Side-chain replacements in a minibinder against a MarR-type protein

The target is a MarR-type helix-turn-helix domain-containing protein from Cytophagales. Its site is a mostly helical surface, with a hydrophobic patch bordered by polar and charged side chains and a loop at one end. The binder has 84 residues and lays two helices against it. All structures and binding outcomes here are computed, and none has been checked by experiment.

Target sequence: MTIETAIKQNKFANPYHKLLVNITYTANWLMNKQMEILRPFDLSPQQYNVLRILKGSHPKPMRVQDISERMLDKTSNTSRLIDKLAAKQFVFKRLCRNDRRAVDIVITDPGLGLLEKTTPLIVSLESLLHHLNSGEVEKLSSMLDSVREAEENFHNDHNSTPNSTKNP

Starting binder sequence: MSEEDFLKLMEIMEKALFNLFEAAEQARERIRRYEEKAESGEETEEDRREERRERRALEEVERQAERLMELMEEFRREHEEELQ

A model of the two together, with the target as the first chain:
């Protein structure tokens, strides 16, 4: 399904505008696929991300701040996500041995078991990309990175370049 | 899980498997073309590099298909137990 069909739009101001809309639409579409997969487990994509981060550190505990830094969605309320997971007994909180004001977050065996079932389902979304060969996948990934890097270069370019988009 | 949720997850996995089998066939075809080029003495270093990438991609596709088939069997078994 083309982006034109998906949002019932047959005119875009220019190809850059069309691409921005298509990227945004595709990201939301993929998020909805994750929600569809995780709904039978009463798990949000953000809660799944927290569990994945904790599993990656397991058995080492993590702090809320450490988890937040690794979230895909930096706007997530990580403390609230952890509280909901703790209520479901997928994680638990304990006092840090070195700092009694700090709280360590640890994934539980039920949390690990939940990931054993949900991870292959989420990974199966990669099949949506297998009509692309590996060269195409690598190129597309680097092109997406370049969009964010362009903003970084603008902020880092202080004076030597005549391009007005790079001057603060 | 509900019967509706079970059937939905099975459908998702079946569609993913179809895509993985198609991807595997396409990768095998591209590898075969590189093998023919090697036999004729026409394969370059760039061709060899691309062939290695295709072989790694095929292995990953096969691994994912195996993992998914195992998961489907596990879900089917658990669902049958819930009906008892």
């Amino acid at each position: 399904m083309t982006i034109e069909t998906a949002i019932k739009q047959n005119k875009f101001a220019n190809p850059y505008h069309k691409l921005l809309v298509n990227i945004t639409y595709t990201a939301n579409w993929l998020m909805n696929k994750q929600m569809e997969i995780l709904r039978p487990f009463d798990l949000s994509p953000q809660q799944y991300n927290v569990l994945r981060i904790l599993k990656g550190s397991h058995p080492k505990p993590m702090r809320v701040q450490d988890i937040s830094e690794r979230m895909l969605d930096k706007t997530s309320n990580t403390s609230r996500l952890i509280d909901k997971l703790a209520a479901k007994q997928f994680v638990f909180k304990r006092l840090c041995r070195n700092d009694r004001r700090a709280v360590d977050i640890v994934i539980t065996d039920p949390g690990l078991g939940l990931l054993e079932k949900t991870t292959p389902l989420i990974v199966s979304l990669e099949s949506l990309l297998h009509h692309l060969n590996s060269g195409e996948v690598e190129k597309l990934s680097s092109m997406l990175d370049s969009v964010r890097e362009a903003e970084e270069n603008f902020h880092n370019d202080h004076n030597s370049t005549p391009n007005s988009t790079k001057n603060p | 899980m509900s019967e509706e949720d079970f059937l939905k997850l099975m459908e998702i996995m079946e569609k993913a498997l179809f895509n993985l089998f198609e991807a595997a066939e396409q990768a095998r075809e591209r590898i075969r073309r590189y093998e023919e080029k090697a036999e004729s003495g026409e394969e370059t270093e760039e061709d060899r590099r691309e062939e290695r990438r295709e072989r790694r991609a095929l292995e990953e596709v096969e691994r994912q298909a195996e993992r998914l088939m195992e998961l489907m069997e596990e879900f089917r078994r658990e669902h049958e137990e819930e009906l008892q």

Replacements are always in the binder. Each candidate is built from and compared with the working design, the best so far, which is initially the starting sequence. Replacements arrive in groups, so an outcome belongs to the whole group.

M1R+R30Y+R67K is expected to weaken binding. Beforehand, R67 rests against target P120, while M1 and R30 only graze target F41 and N133. The candidate cannot be placed reliably on the target, so its new contacts and the cause of the decline are unknown.

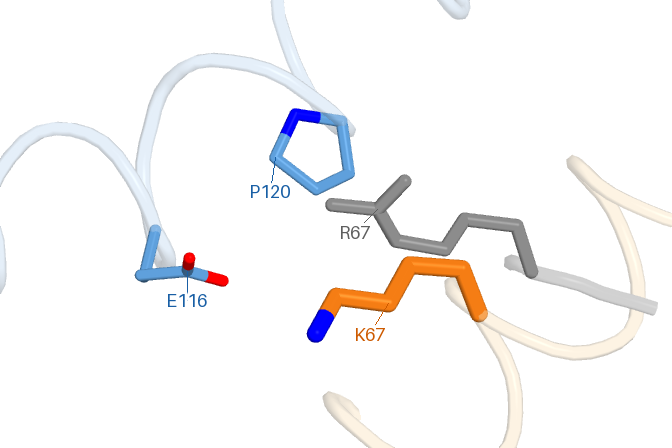
R67K near target E116 and P120, with the old side chain gray, the new one orange and target residues blue. The close-ups each come from a single predicted structure, whose polar contacts are dashed; the text follows the consensus of the predictions, so the two can differ.

Put simply, A16G+A23V+E54A makes the modelled binder stick less tightly. A23 lies against target H130, and A16 and E54 make only glancing contact. The new arrangement is uncertain, but valine may crowd the histidine, and glycine at 16 may loosen the first helix.

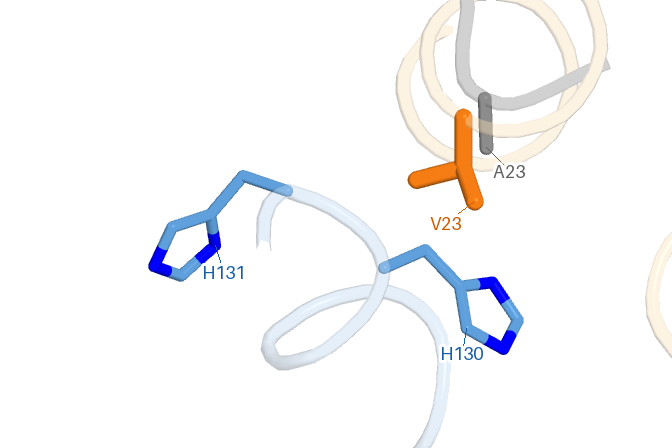
A23V near target H130 and H131, with the variant laid onto the earlier design's pose.

Against the working design, K8R+A23I+L71V is predicted to be worse. K8 starts in a salt bridge with target E36, and L71 covers target P120 and L121. No dependable complex emerges. Plausibly, valine is too short for that patch, while isoleucine again adds bulk beside target H130.

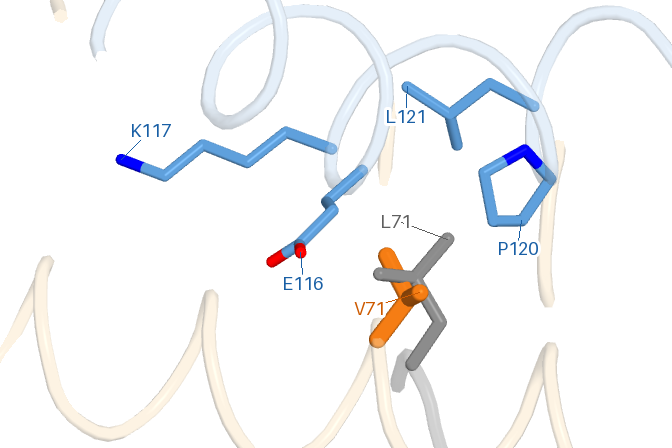
L71V near target E116, K117, P120 and L121.

When you put D5M+N19Y+Q64K into the binder, predicted affinity falls sharply. The original residues meet target P40, S127 and V123 respectively, and Q64 also hydrogen-bonds to target E126. Lysine could in principle pair with that glutamate, but the placement is too uncertain to tell.

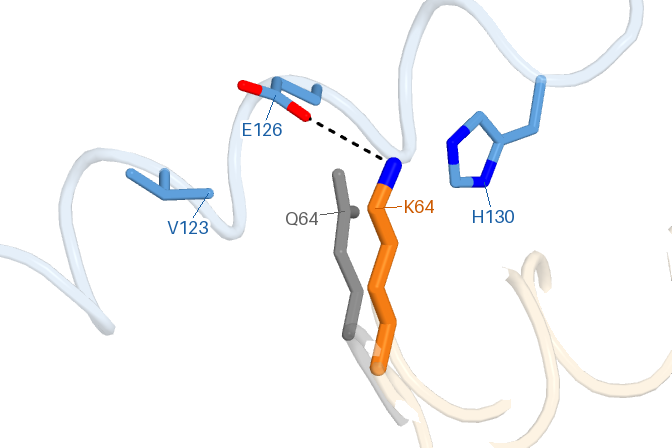
Q64K near target V123, E126 and H130.

For N19Q+R67L+F75L, the computed verdict is unfavorable. Q19 gains a hydrogen bond to target S127, but L67 lets go of target P120, and L75 loses the phenylalanine's contact with target F41 and L121. The lost packing probably outweighs the new bond.

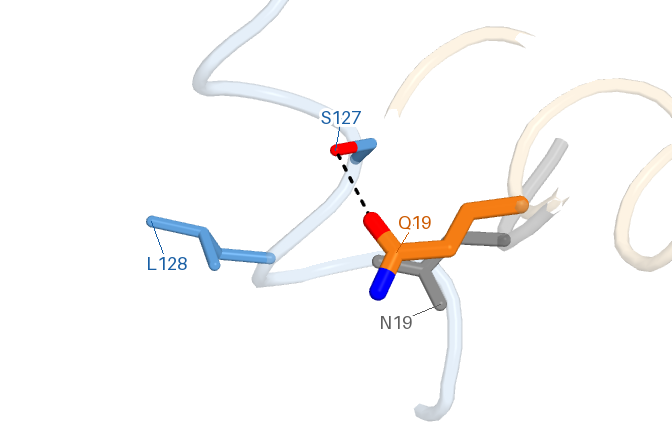
N19Q near target S127 and L128.

The change N19M+L71P+E78D leaves the binder's predicted hold much looser. It alters the side chains that meet target S127, cover target P120 and L121, and form a salt bridge with target K117. The resulting geometry is unresolved. Proline lacks the backbone hydrogen that a helix needs, so it may distort the second helix.

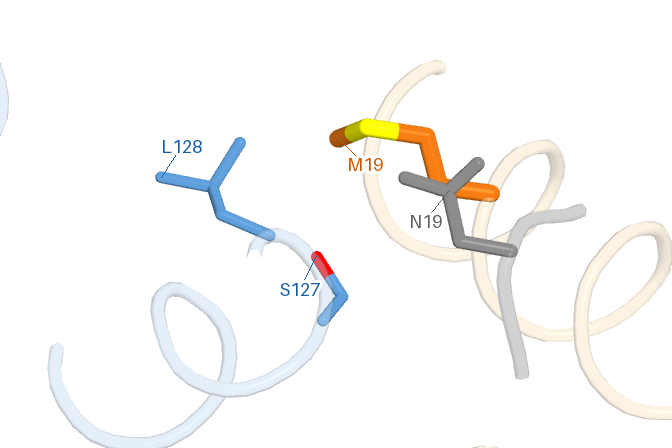
N19M near target S127 and L128.

D5Q+Q64E+E78R is expected to weaken binding greatly. D5 had been touching target P40, and the candidate has no trustworthy placement. Repulsion is a reasonable guess: position 64 turns negative where it bonded to target E126, and 78 turns positive where it paired with target K117.

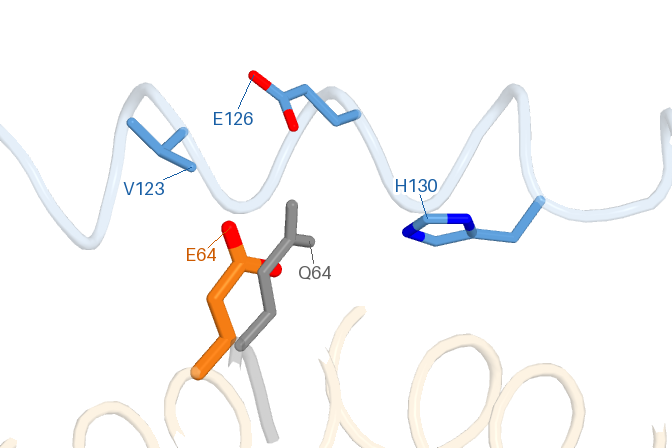
Q64E near target V123, E126 and H130.

In short, L20Y+A23G+L71F makes the modelled binder stick far more tightly. F71 keeps the leucine's contacts with target P120 and L121 and extends to K117. Y20 still lies against target S127 and H130, while G23 draws back from H130. Broad rings probably cover these surfaces better, with glycine perhaps making room.

Elsewhere, binder L9, A16 and R30 settle against target I37, S124 and N133 respectively. Binder Q64 loses its hydrogen bond to target E126, and R67 and F75 leave target P120 and F41. This candidate becomes the working design.

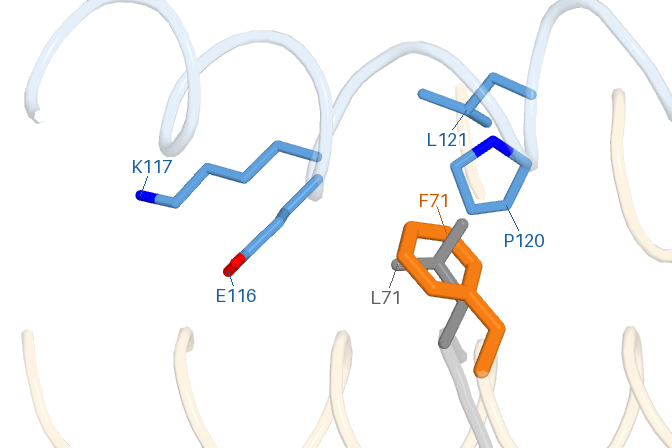
L71F near target E116, K117, P120 and L121.

Compared with that design, N19T+Y20H+L68S is predicted to be far worse. T19 and H20 keep their neighbors, and H20 adds a hydrogen bond to target H130. S68, however, no longer holds contact with target S124. Trading leucine for a small polar side chain may leave a gap in the interface.

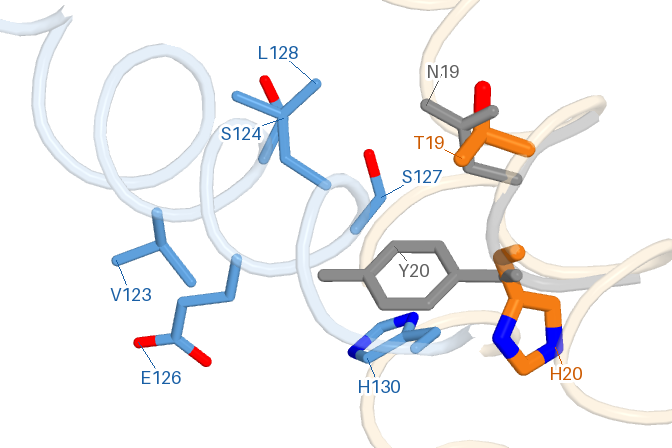
Y20H and N19T near target V123, S124, E126, S127, L128 and H130.

With L9M+N19S+Q64M in the binder, computed affinity drops steeply. L9 touches target I37, P40, F41 and L121, whereas M9 keeps only I37 and L121. S19 stays on target S127 and M64 meets target E126, but binder L68 slips off target S124. Branched leucine seems to fill the hydrophobic patch better than flexible methionine.

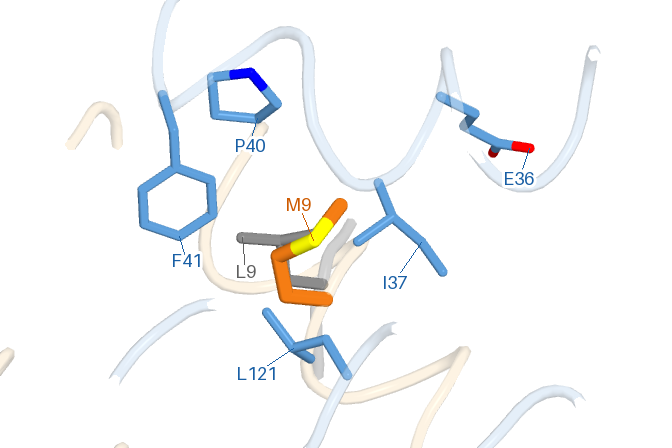
L9M near target E36, I37, P40, F41 and L121.

The predicted effect of D5N+Y20F+R30Y is strongly unfavorable. Neutral N5 stays on target P40 but loses the salt bridge D5 makes with target R39. F20 keeps the tyrosine's partners and adds target S124, while Y30 remains on target N133. The lost charge pair or tyrosine hydroxyl may matter, though the contacts do not explain so large a fall.

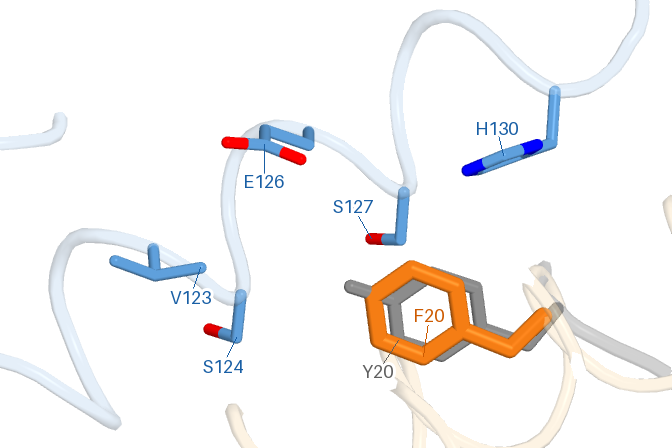
Y20F near target V123, S124, E126, S127 and H130.

Changing the binder by D5E+Y20L+F71M greatly loosens its modelled hold. E5 keeps the charge yet misses target R39, suggesting that length matters too. L20 retains its partners, but M71 loses target L121. Binder M1 and A16 also leave target F41 and S124, and binder E60 comes close to the like-charged target E126.

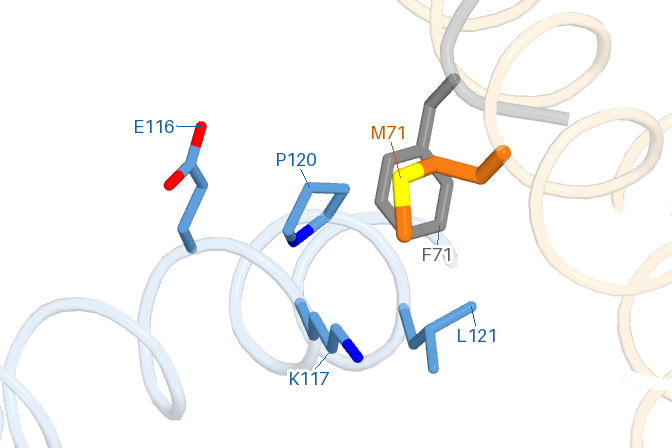
F71M near target E116, K117, P120 and L121.

Y20D+R30M+R53M is expected to weaken binding. D20 hydrogen-bonds to target H130 but gives up the ring's packing against S127 and H130, a likely cost. M30 stays on target N133, and M53 keeps target S134 while adding E138. New hydrogen bonds from binder E54 and Q64 to target S134 and E126 do not rescue the candidate.

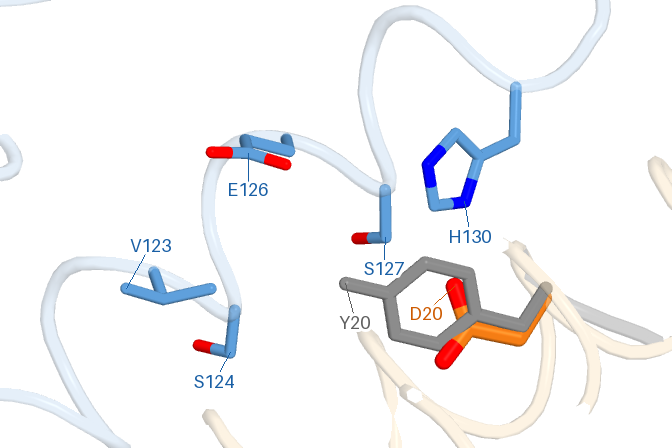
Y20D near target V123, S124, E126, S127 and H130.

Simply put, K8Y+N19T+V61S makes the modelled binder stick much less tightly. It removes a positive charge near target R39, which might seem helpful, but also alters the residues against target S127 and H130. With no reliable placement for the candidate, the contacts offer no explanation.

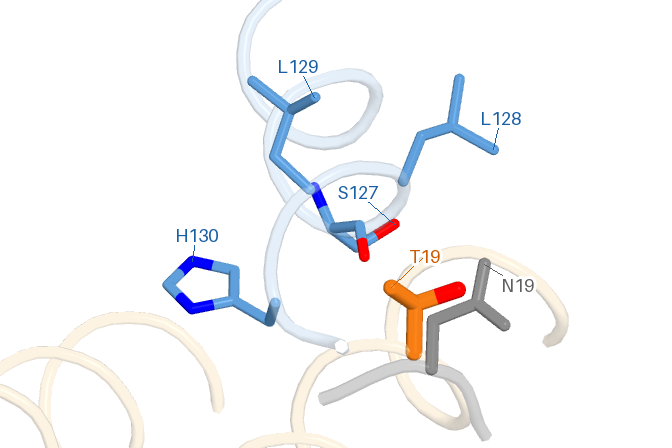
N19T near target S127, L128, L129 and H130, with the variant laid onto the earlier design's pose.

Against the working design, R53Q+E54W+V61A is predicted to be better. Where E54 only brushes the target's loop, W54 lies against L132 and N133. Q53 shifts from target S134 to N133 and G135, and A61 keeps contact with target H130. Binder R56 gains a hydrogen bond to target S134, and A57 and E60 reach target N133 and H130, although R30 leaves N133.

Tryptophan's broad face probably suits the loop's leucine, and the smaller alanine may let the second helix approach. This candidate becomes the working design.

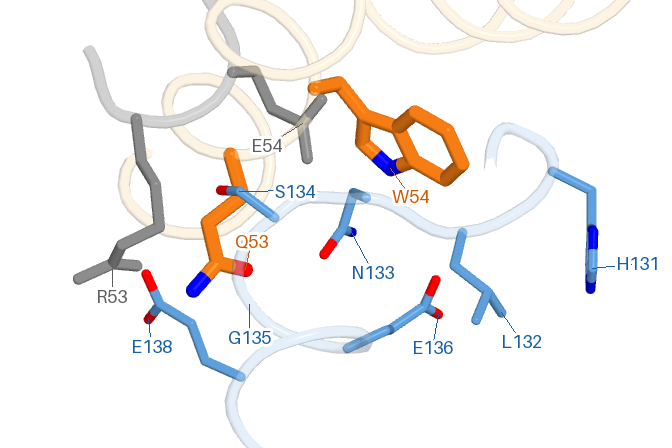
E54W and R53Q near target H131, L132, N133, S134, G135, E136 and E138.

When you add A16P+Q26E+A61Q, predicted affinity falls a long way. P16 still touches target S124, E26 mostly withdraws from target H131, and Q61 hydrogen-bonds to the backbone of target H130. Yet binder Y20 and E60 lose that histidine, and L9 loses target L121. A proline kink or the bulkier glutamine may push the helices out of position.

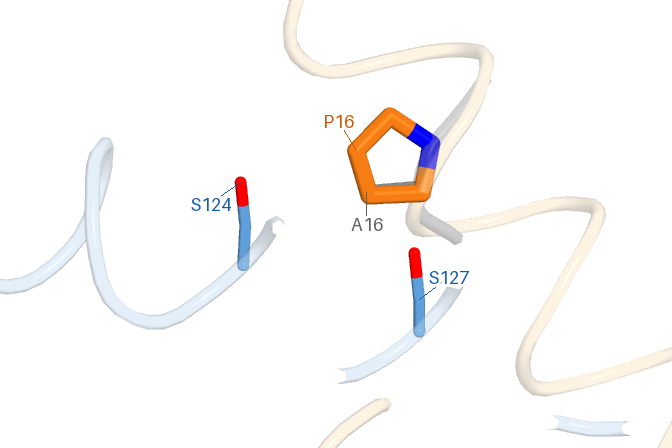
A16P near target S124 and S127.

For K8D+N19M+W54Y, the computed call is unfavorable. K8 has no stable partner, and D8 only skims target R39. M19 reaches target L128 but loses the asparagine's hydrogen bond to target S127. Y54 keeps target N133 and loses L132, suggesting that the smaller ring covers less of the loop.

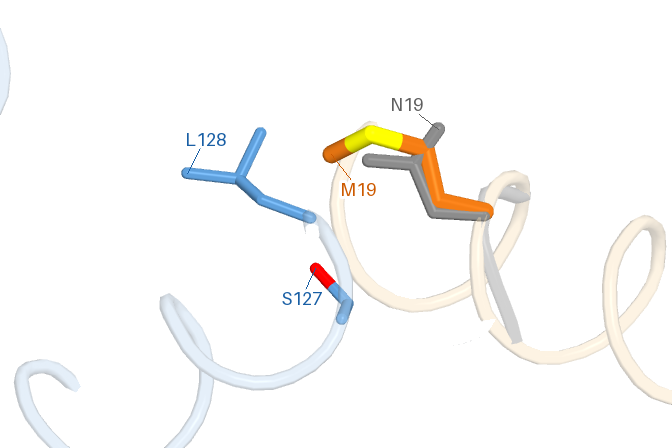
N19M near target S127 and L128.

The best design overall carries L20Y+A23G+L71F and R53Q+E54W+V61A. Its interface is modelled with confidence, and it is predicted to bind far better than the starting binder.

Final binder sequence: MSEEDFLKLMEIMEKALFNYFEGAEQARERIRRYEEKAESGEETEEDRREERQWRRALEEAERQAERLMEFMEEFRREHEEELQ

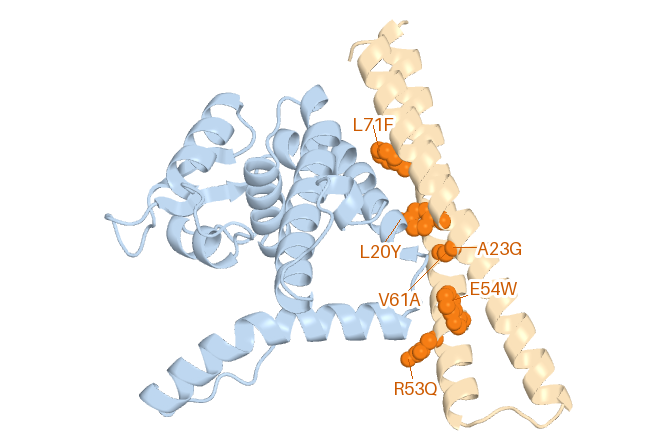
The whole final complex, with the target pale blue, the binder pale orange and side chains that differ from the start as orange spheres.

The predictions favor broad packing along this site, though no replacement is tested alone. On the binder's first helix, that means leucine at 9 against target I37, P40, F41 and L121, and tyrosine at 20 against target S127 and H130. On the second, it means phenylalanine at 71 over target K117, P120 and L121, leucine at 68 against target S124, and tryptophan at 54 on target L132 and N133. Small side chains, glycine at 23 and alanine at 61, appear to suit the space around target H130. Among polar residues, the models favor keeping D5 for target R39 and N19 for target S127, with Q53 and R56 along the target's loop.

The same predictions argue against proline within either helix, smaller side chains at the main packing positions, and like charges facing each other. They also caution against trading packing for a hydrogen bond: the bond from binder Q64 to target E126 disappears in the largest predicted gain and returns in several weaker candidates.